Side-chain replacements in a minibinder against a Paraburkholderia Hpt domain

The target was an Hpt domain protein from Paraburkholderia, possibly one domain of a longer chain: MMVPWKRPVFGSAVEADSLQERIDVLALGDPAVAQDVTSTLINTNCATLLYMTTAWENKDWDSLGRAAHRLAGSVSMLQCTGEIGLAVRLERAALEHDTSALATLLPVVMESVARLNDRLGALLT

The starting design was a 65-residue minibinder: MSEEERERIIREVEEIVEELREEGALTPTVEEIYEHFKKAASAGNDELILLYRKLLRRLLEAARQ

The predicted pose of the binder on its target:
């Protein structure tokens, strides 16, 4: 099966130029605002990772779904297509109480978020 | 924050967006930030809610210069 349209390059879908460019657009070209946006995203992503871990350990699928929903929102602002897809799949699996899918998806999502936060941290001065 | 505070912020942001429209400054960037604000509000993500309000306030201030 062939996809006739452009598709994001997964694995390197968020190039350094793309991530910095997205943040600069949201920051209206103001470096101080860009730092504020970047640090806010790192903080909320860190809180979401902790929330996901706790929800998983407690078998609290509703909380896990809410955490995935929050993640989808924050990565959408960065247009991180791969991370968006993972977050949406995790949310769906949580809503369905599909524990097999959750066990598979959660480590992938958490690693993706940690890598995103590393890239965001590299933008801080 | 409380649900009452969140509702007040939502109303304030809606007013800011309407004022931006009246100024002729409802750019694609403004629309995108407002869509992200609505997602943050739906998710109860207070840090992002406050961030987006700050960004929209700055955009309105710039439009009125």
């Amino acid at each position: 099966m062939m996809v006739p349209w452009k598709r994001p390059v997964f694995g390197s879908a968020v190039e350094a130029d793309s991530l910095q460019e997205r943040i600069d657009v949201l920051a209206l070209g103001d470096p101080a605002v860009a730092q504020d946006v970047t640090s806010t995203l790192i903080n909320t992503n860190c809180a979401t990772l902790l929330y996901m871990t706790t929800a998983w350990e407690n078998k609290d699928w509703d909380s896990l779904g809410r955490a995935a929903h929050r993640l989808a929102g924050s990565v959408s602002m960065l247009q991180c297509t791969g991370e968006i897809g993972l977050a949406v799949r995790l949310e769906r699996a949580a809503l369905e109480h599909d524990t097999s899918a959750l066990a598979t998806l959660l480590p992938v999502v958490m690693e993706s978020v940690a890598r995103l936060n590393d890239r965001l941290g590299a933008l801080l001065t | 924050m409380s649900e009452e505070e969140r509702e007040r912020i939502i109303r304030e942001v809606e007013e800011i967006v309407e004022e931006l429209r009246e100024e002729g400054a409802l750019t694609p960037t403004v629309e995108e930030i407002y869509e992200h604000f609505k997602k943050a509000a739906s998710a109860g993500n207070d840090e992002l809610i406050l961030l987006y309000r700050k960004l929209l306030r700055r955009l309105l201030e710039a439009a009125r210069q």

All structures and outcomes described here were computed, and none was measured at the bench.

The binder faced the target with its second and third helices and the loop between them. From helix 2, E32 formed a salt bridge with target R22, H36 lay against target M77, and A43 against target R70. In the loop, the G44 backbone hydrogen-bonded to target R70, and N45 to target T44. Helix 3 set L48 against target T44 and S74, L51 against target V37 and T40, Y52 against target M77, and L59 against target L28. Its K54 and R58 paired with target D36 and D30, respectively.

Round 1 made K54R, at the lysine paired with target D36. With K54R, predicted binding came out stronger than for the starting design. Arginine kept the salt bridge, and binder H36 gained a hydrogen bond to target R22. The broader guanidinium group may have met the carboxylate more comfortably. This variant became the working design.

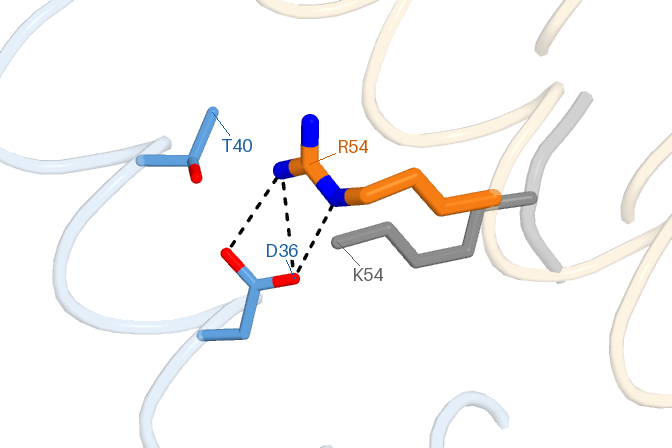
K54R beside target D36 and T40, with the old side chain in gray, the new one in orange and target residues in blue. The close-ups each come from a single predicted structure, whose polar contacts are dashed; the discussion ignores those that don't recur across predictions.

Round 2 made T29L/K39H in helix 2. T29 had rested on target L28, while K39 had no consistent partner. Predicted affinity after the pair was greatly improved. L29 only grazed target V25, L26 and L28, and H39 settled against target H69 and G73. The binder's A43 backbone gained a hydrogen bond to target R70, while H36 lost its bond to target R22. A compact ring could suit the surface beside a glycine, and leucine a nonpolar patch, but neither replacement was tested alone. Both were carried forward.

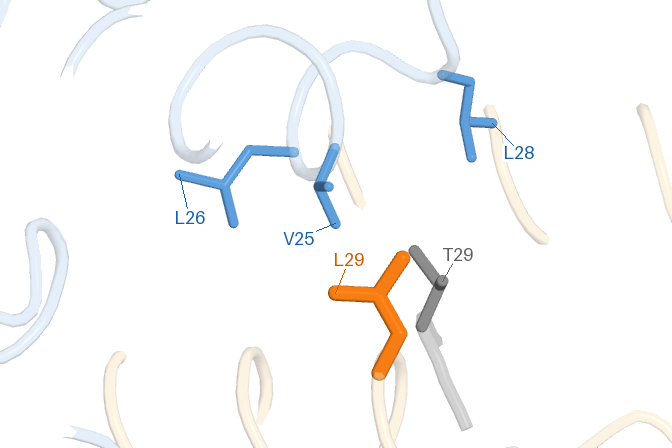
T29L beside target V25, L26 and L28.

Round 3 made H36I, where the histidine lay against target S76 and M77. The effect on modelled binding was strongly negative. Isoleucine reached only M77, and over on helix 3, L55 lost its packing with target V37, and R58 with target D30 and V33. A branched side chain in place of a flat ring may have disturbed the seating of both helices. H36 was kept.

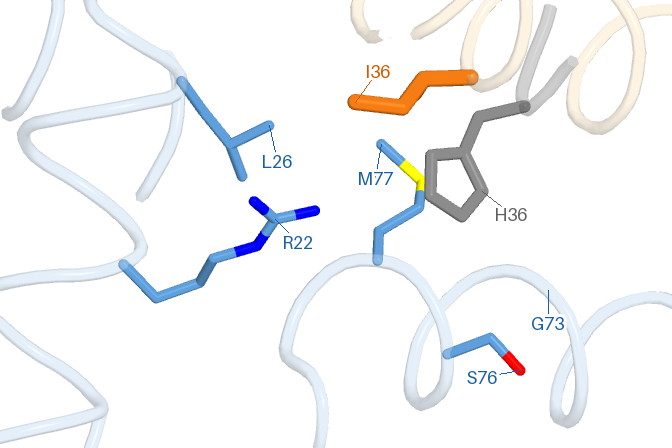
H36I among target R22, L26, G73, S76 and M77.

Round 4 made N45Q/L55A. In the loop, N45 had hydrogen-bonded to target T44, and in helix 3, L55 had leaned on target V37. With these replacements, computed binding came out far weaker than for the working design. The binder could not be placed reliably, leaving no contacts to read. A longer amide might have misplaced the hydrogen bond, and alanine might have left a gap, but the effects could not be separated. Both were dropped.

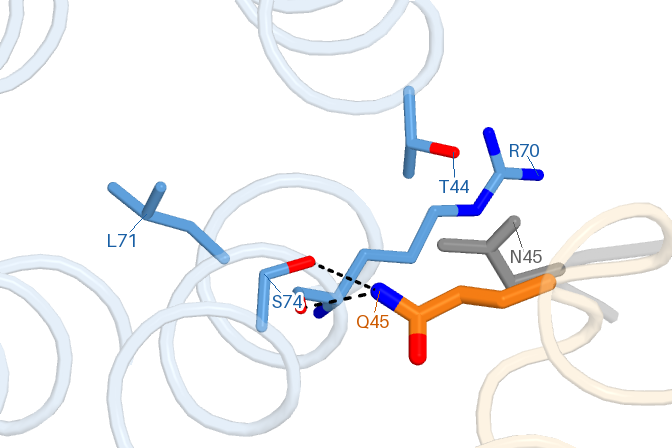
N45Q near target T44, R70, L71 and S74.

Round 5 made K38M, at a helix 2 lysine with no lasting target contact. Predicted affinity afterward was essentially unchanged. Methionine found no partner either, so its nonpolar surface probably had nothing to cover. The working design kept K38.

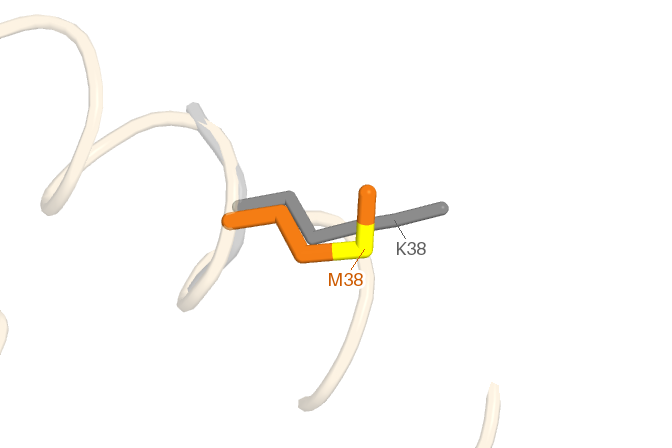
K38M, with no target residue near enough to be drawn.

Round 6 made Y52L, where the tyrosine rested on target M77. The effect on predicted binding was positive. Leucine held the same contact, and binder L48 now reached that methionine too. The smaller aliphatic side chain may have let helix 3 fit more closely around it. Y52L joined the working design.

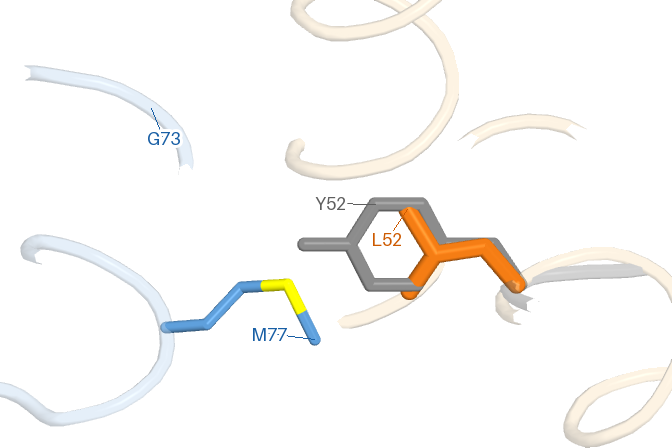
Y52L beside target G73 and M77.

Round 7 made L29M/E47D. L29 by now sat against target V25, and E47, early in helix 3, hydrogen-bonded to the backbone of target T44. With this pair, modelled binding came out about equal to that of the working design. M29 stayed on target V25, D47 merely brushed target T40, and binder I33 lost contact with target L26. The lost interactions seemed to matter little, although offsetting effects were possible. Neither replacement was kept.

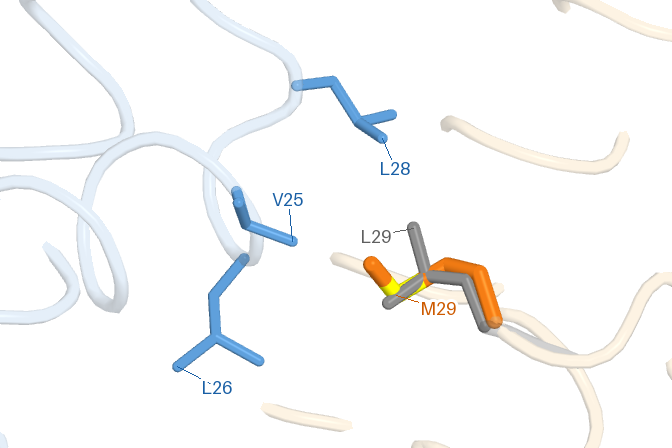
L29M beside target V25, L26 and L28.

Round 8 made R54Q/L55E, at the arginine paired with target D36 and the leucine on target V37. Computed affinity afterward was sharply reduced. No dependable bound arrangement emerged. Removing a positive charge and adding a negative one near target D36 was plausibly unfavorable, as was putting a carboxylate against a valine. The loss could not be assigned to either replacement, and both were discarded.

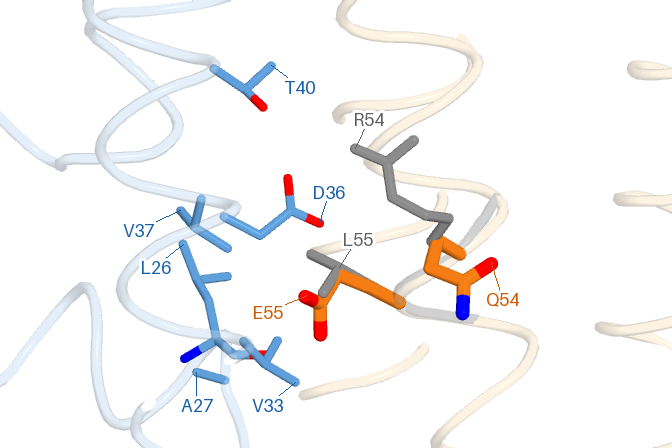
R54Q/L55E laid onto the earlier design's pose, with target L26, A27, V33, D36, V37 and T40.

Round 9 made L48S, at a leucine nestled among target T44, S74 and M77. The effect on expected binding was strongly negative. The binder's position on the target became uncertain. Serine was probably too small and polar to fill that space, and because it was the only change, the result pointed to L48 as an anchor. The leucine stayed.

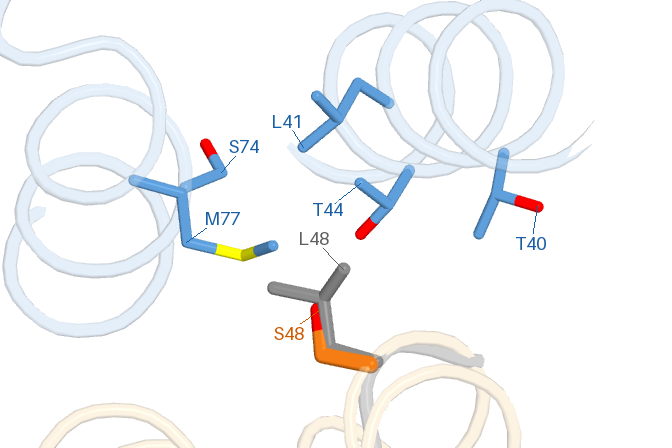
L48S laid onto the earlier design's pose, with target T40, L41, T44, S74 and M77.

Round 10 made E47D alone, shortening the glutamate that bonded to the target T44 backbone. With E47D, predicted binding came out level with that of the working design. Aspartate lost the bond and only skimmed target T40 and T44. The bond was apparently worth little, perhaps because water could substitute for it. E47 was retained.

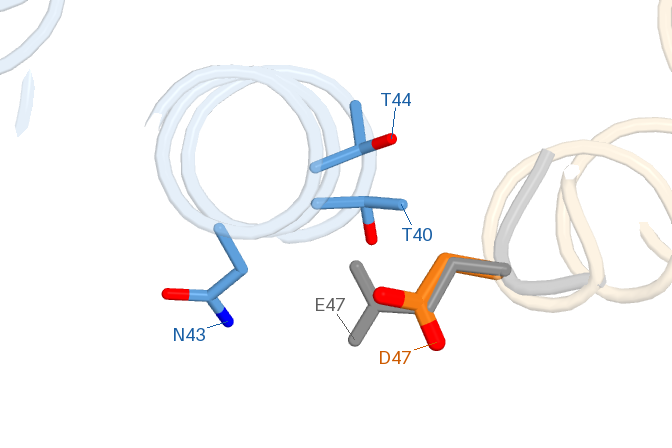
E47D near target T40, N43 and T44.

Round 11 made L29F, at the leucine touching target V25. Modelled affinity after L29F was about the same. Phenylalanine rested on that valine too, while binder I33 lost its contact with target L26. The larger ring found no additional partner, which may be why it brought no gain. It was not adopted.

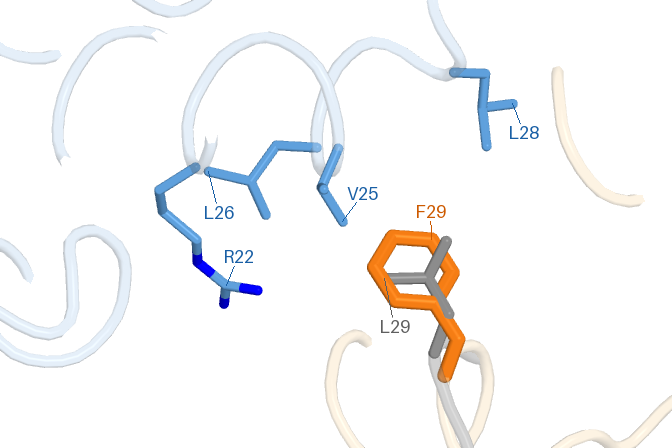
L29F beside target R22, V25, L26 and L28.

Round 12 made A43N at the end of helix 2, where alanine lay against target R70 and bonded to it through the backbone. The effect on computed binding was neutral. Asparagine kept both interactions and added a side-chain hydrogen bond to that arginine, and binder H39 gained one to target H69. The new bonds may only have repaid the cost of taking polar groups out of water. A43 stayed.

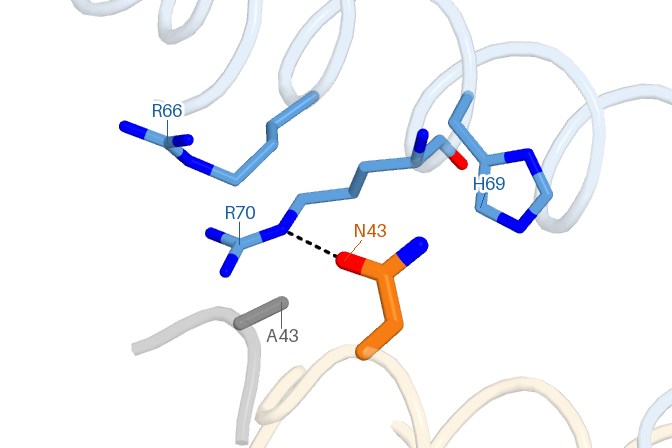
A43N near target R66, H69 and R70.

Round 13 made E47Q, removing the charge from the glutamate bonded to the target T44 backbone. With E47Q, expected binding came out about equal to that of the working design. Glutamine lay against target N43 and T44 without that bond, suggesting that neither the charge nor the bond was essential. The working design was left as it was.

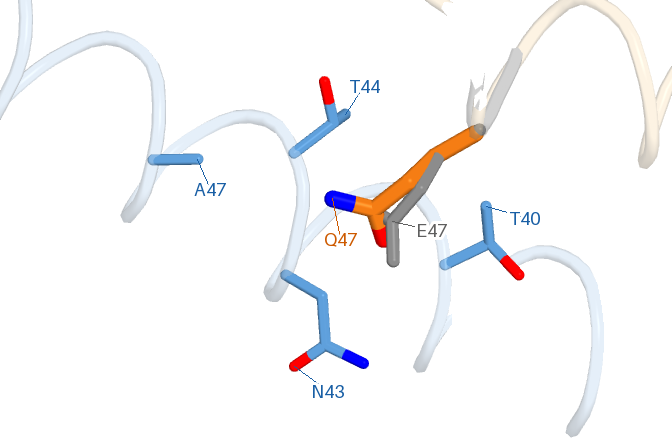
E47Q near target T40, N43, T44 and A47.

Round 14 made L51Q, where leucine covered target V37 and T40. Predicted affinity after L51Q was reduced. The binder sat differently, with glutamine hydrogen-bonding to target S39, T40 and N43. Those bonds apparently did not make up for the lost nonpolar packing and the altered seating. L51 was kept.

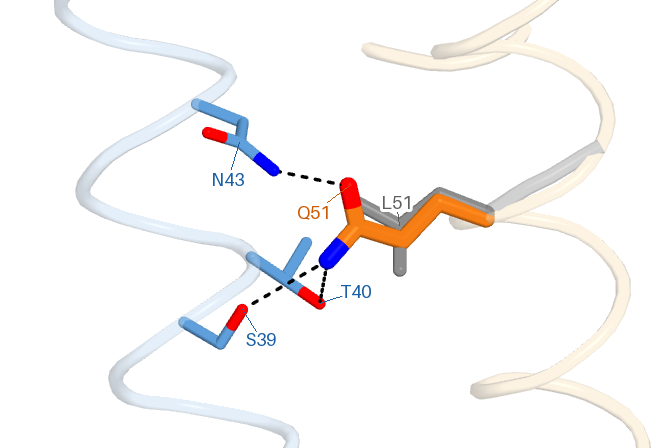
L51Q beside target S39, T40 and N43, with the old binder laid onto the new pose.

Round 15 made L29M alone, at the leucine on target V25. The effect on modelled binding was neutral. Methionine reached target V25 and L26, while binder I33 lost touch with target L26, so one contact may simply have been traded for another. L29 remained.

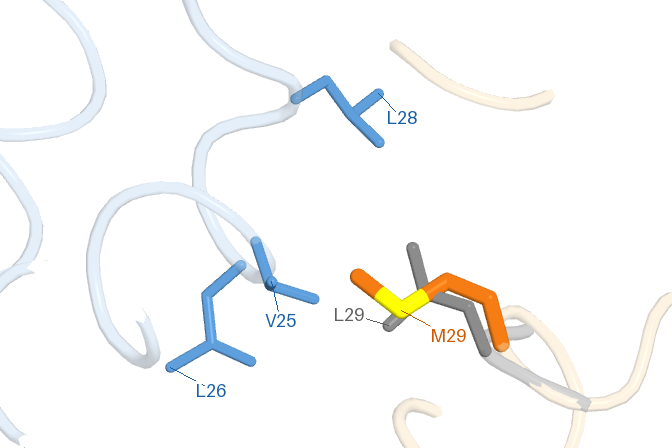
L29M with target V25, L26 and L28.

Round 16 made R54H, at the arginine salt-bridged to target D36. With R54H, computed binding came out about the same as for the working design. Histidine lost the bridge and made only glancing contact with target V33. The contacts did not explain why arginine had beaten lysine yet only tied with histidine, and a better salt bridge could not be the whole account of round 1. R54 was retained.

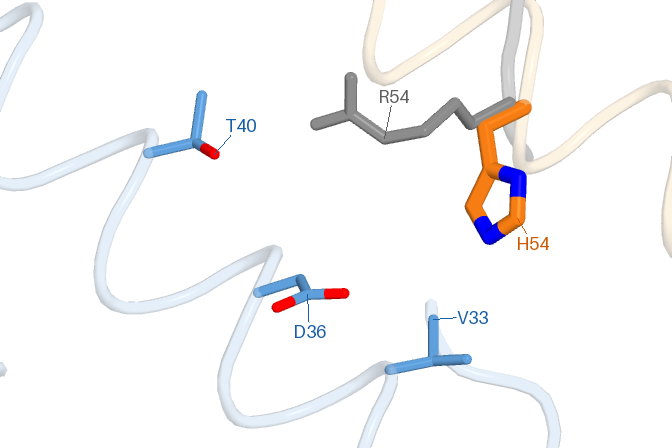
R54H near target V33, D36 and T40.

The best design overall carried T29L/K39H/Y52L/K54R: MSEEERERIIREVEEIVEELREEGALTPLVEEIYEHFKHAASAGNDELILLLRRLLRRLLEAARQ

Its predicted binding was far stronger than that of the starting design, and its interface was modelled with confidence.

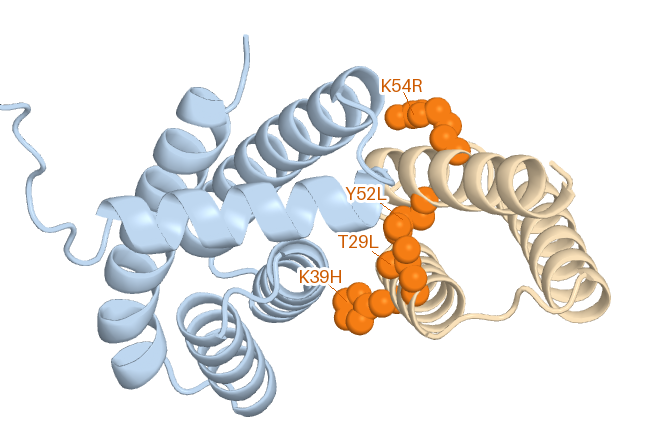
The whole final complex, with the target in pale blue, the binder in pale orange and the side chains changed from the start as orange spheres.

Taken together, the predictions favored a row of leucines on binder helix 3: L48 against target T44, S74 and M77, L51 against target V37 and T40, and L52, in preference to tyrosine, against target M77. L55 on target V37 probably belonged with them, though it was only ever changed alongside another residue. On helix 2, they favored histidine at position 36 against target S76 and M77, and the combination of L29 near target V25 with H39 on target H69 and G73.

Polar contacts surrounded this core. Binder E32 and R58 paired with target R22 and D30, the A43 and G44 backbone bonded to target R70, and N45 bonded to target T44, although the worth of each was not isolated. At binder position 54, arginine and histidine served about equally, and lysine less well. Position 29 accepted leucine, methionine or phenylalanine, and the replacements tried at 38, 43 and 47 made little difference. The predictions disfavored polar side chains at 48 and 51, isoleucine at 36, and both pairs that removed L55. They gave no reason to trade snug nonpolar packing for extra hydrogen bonds.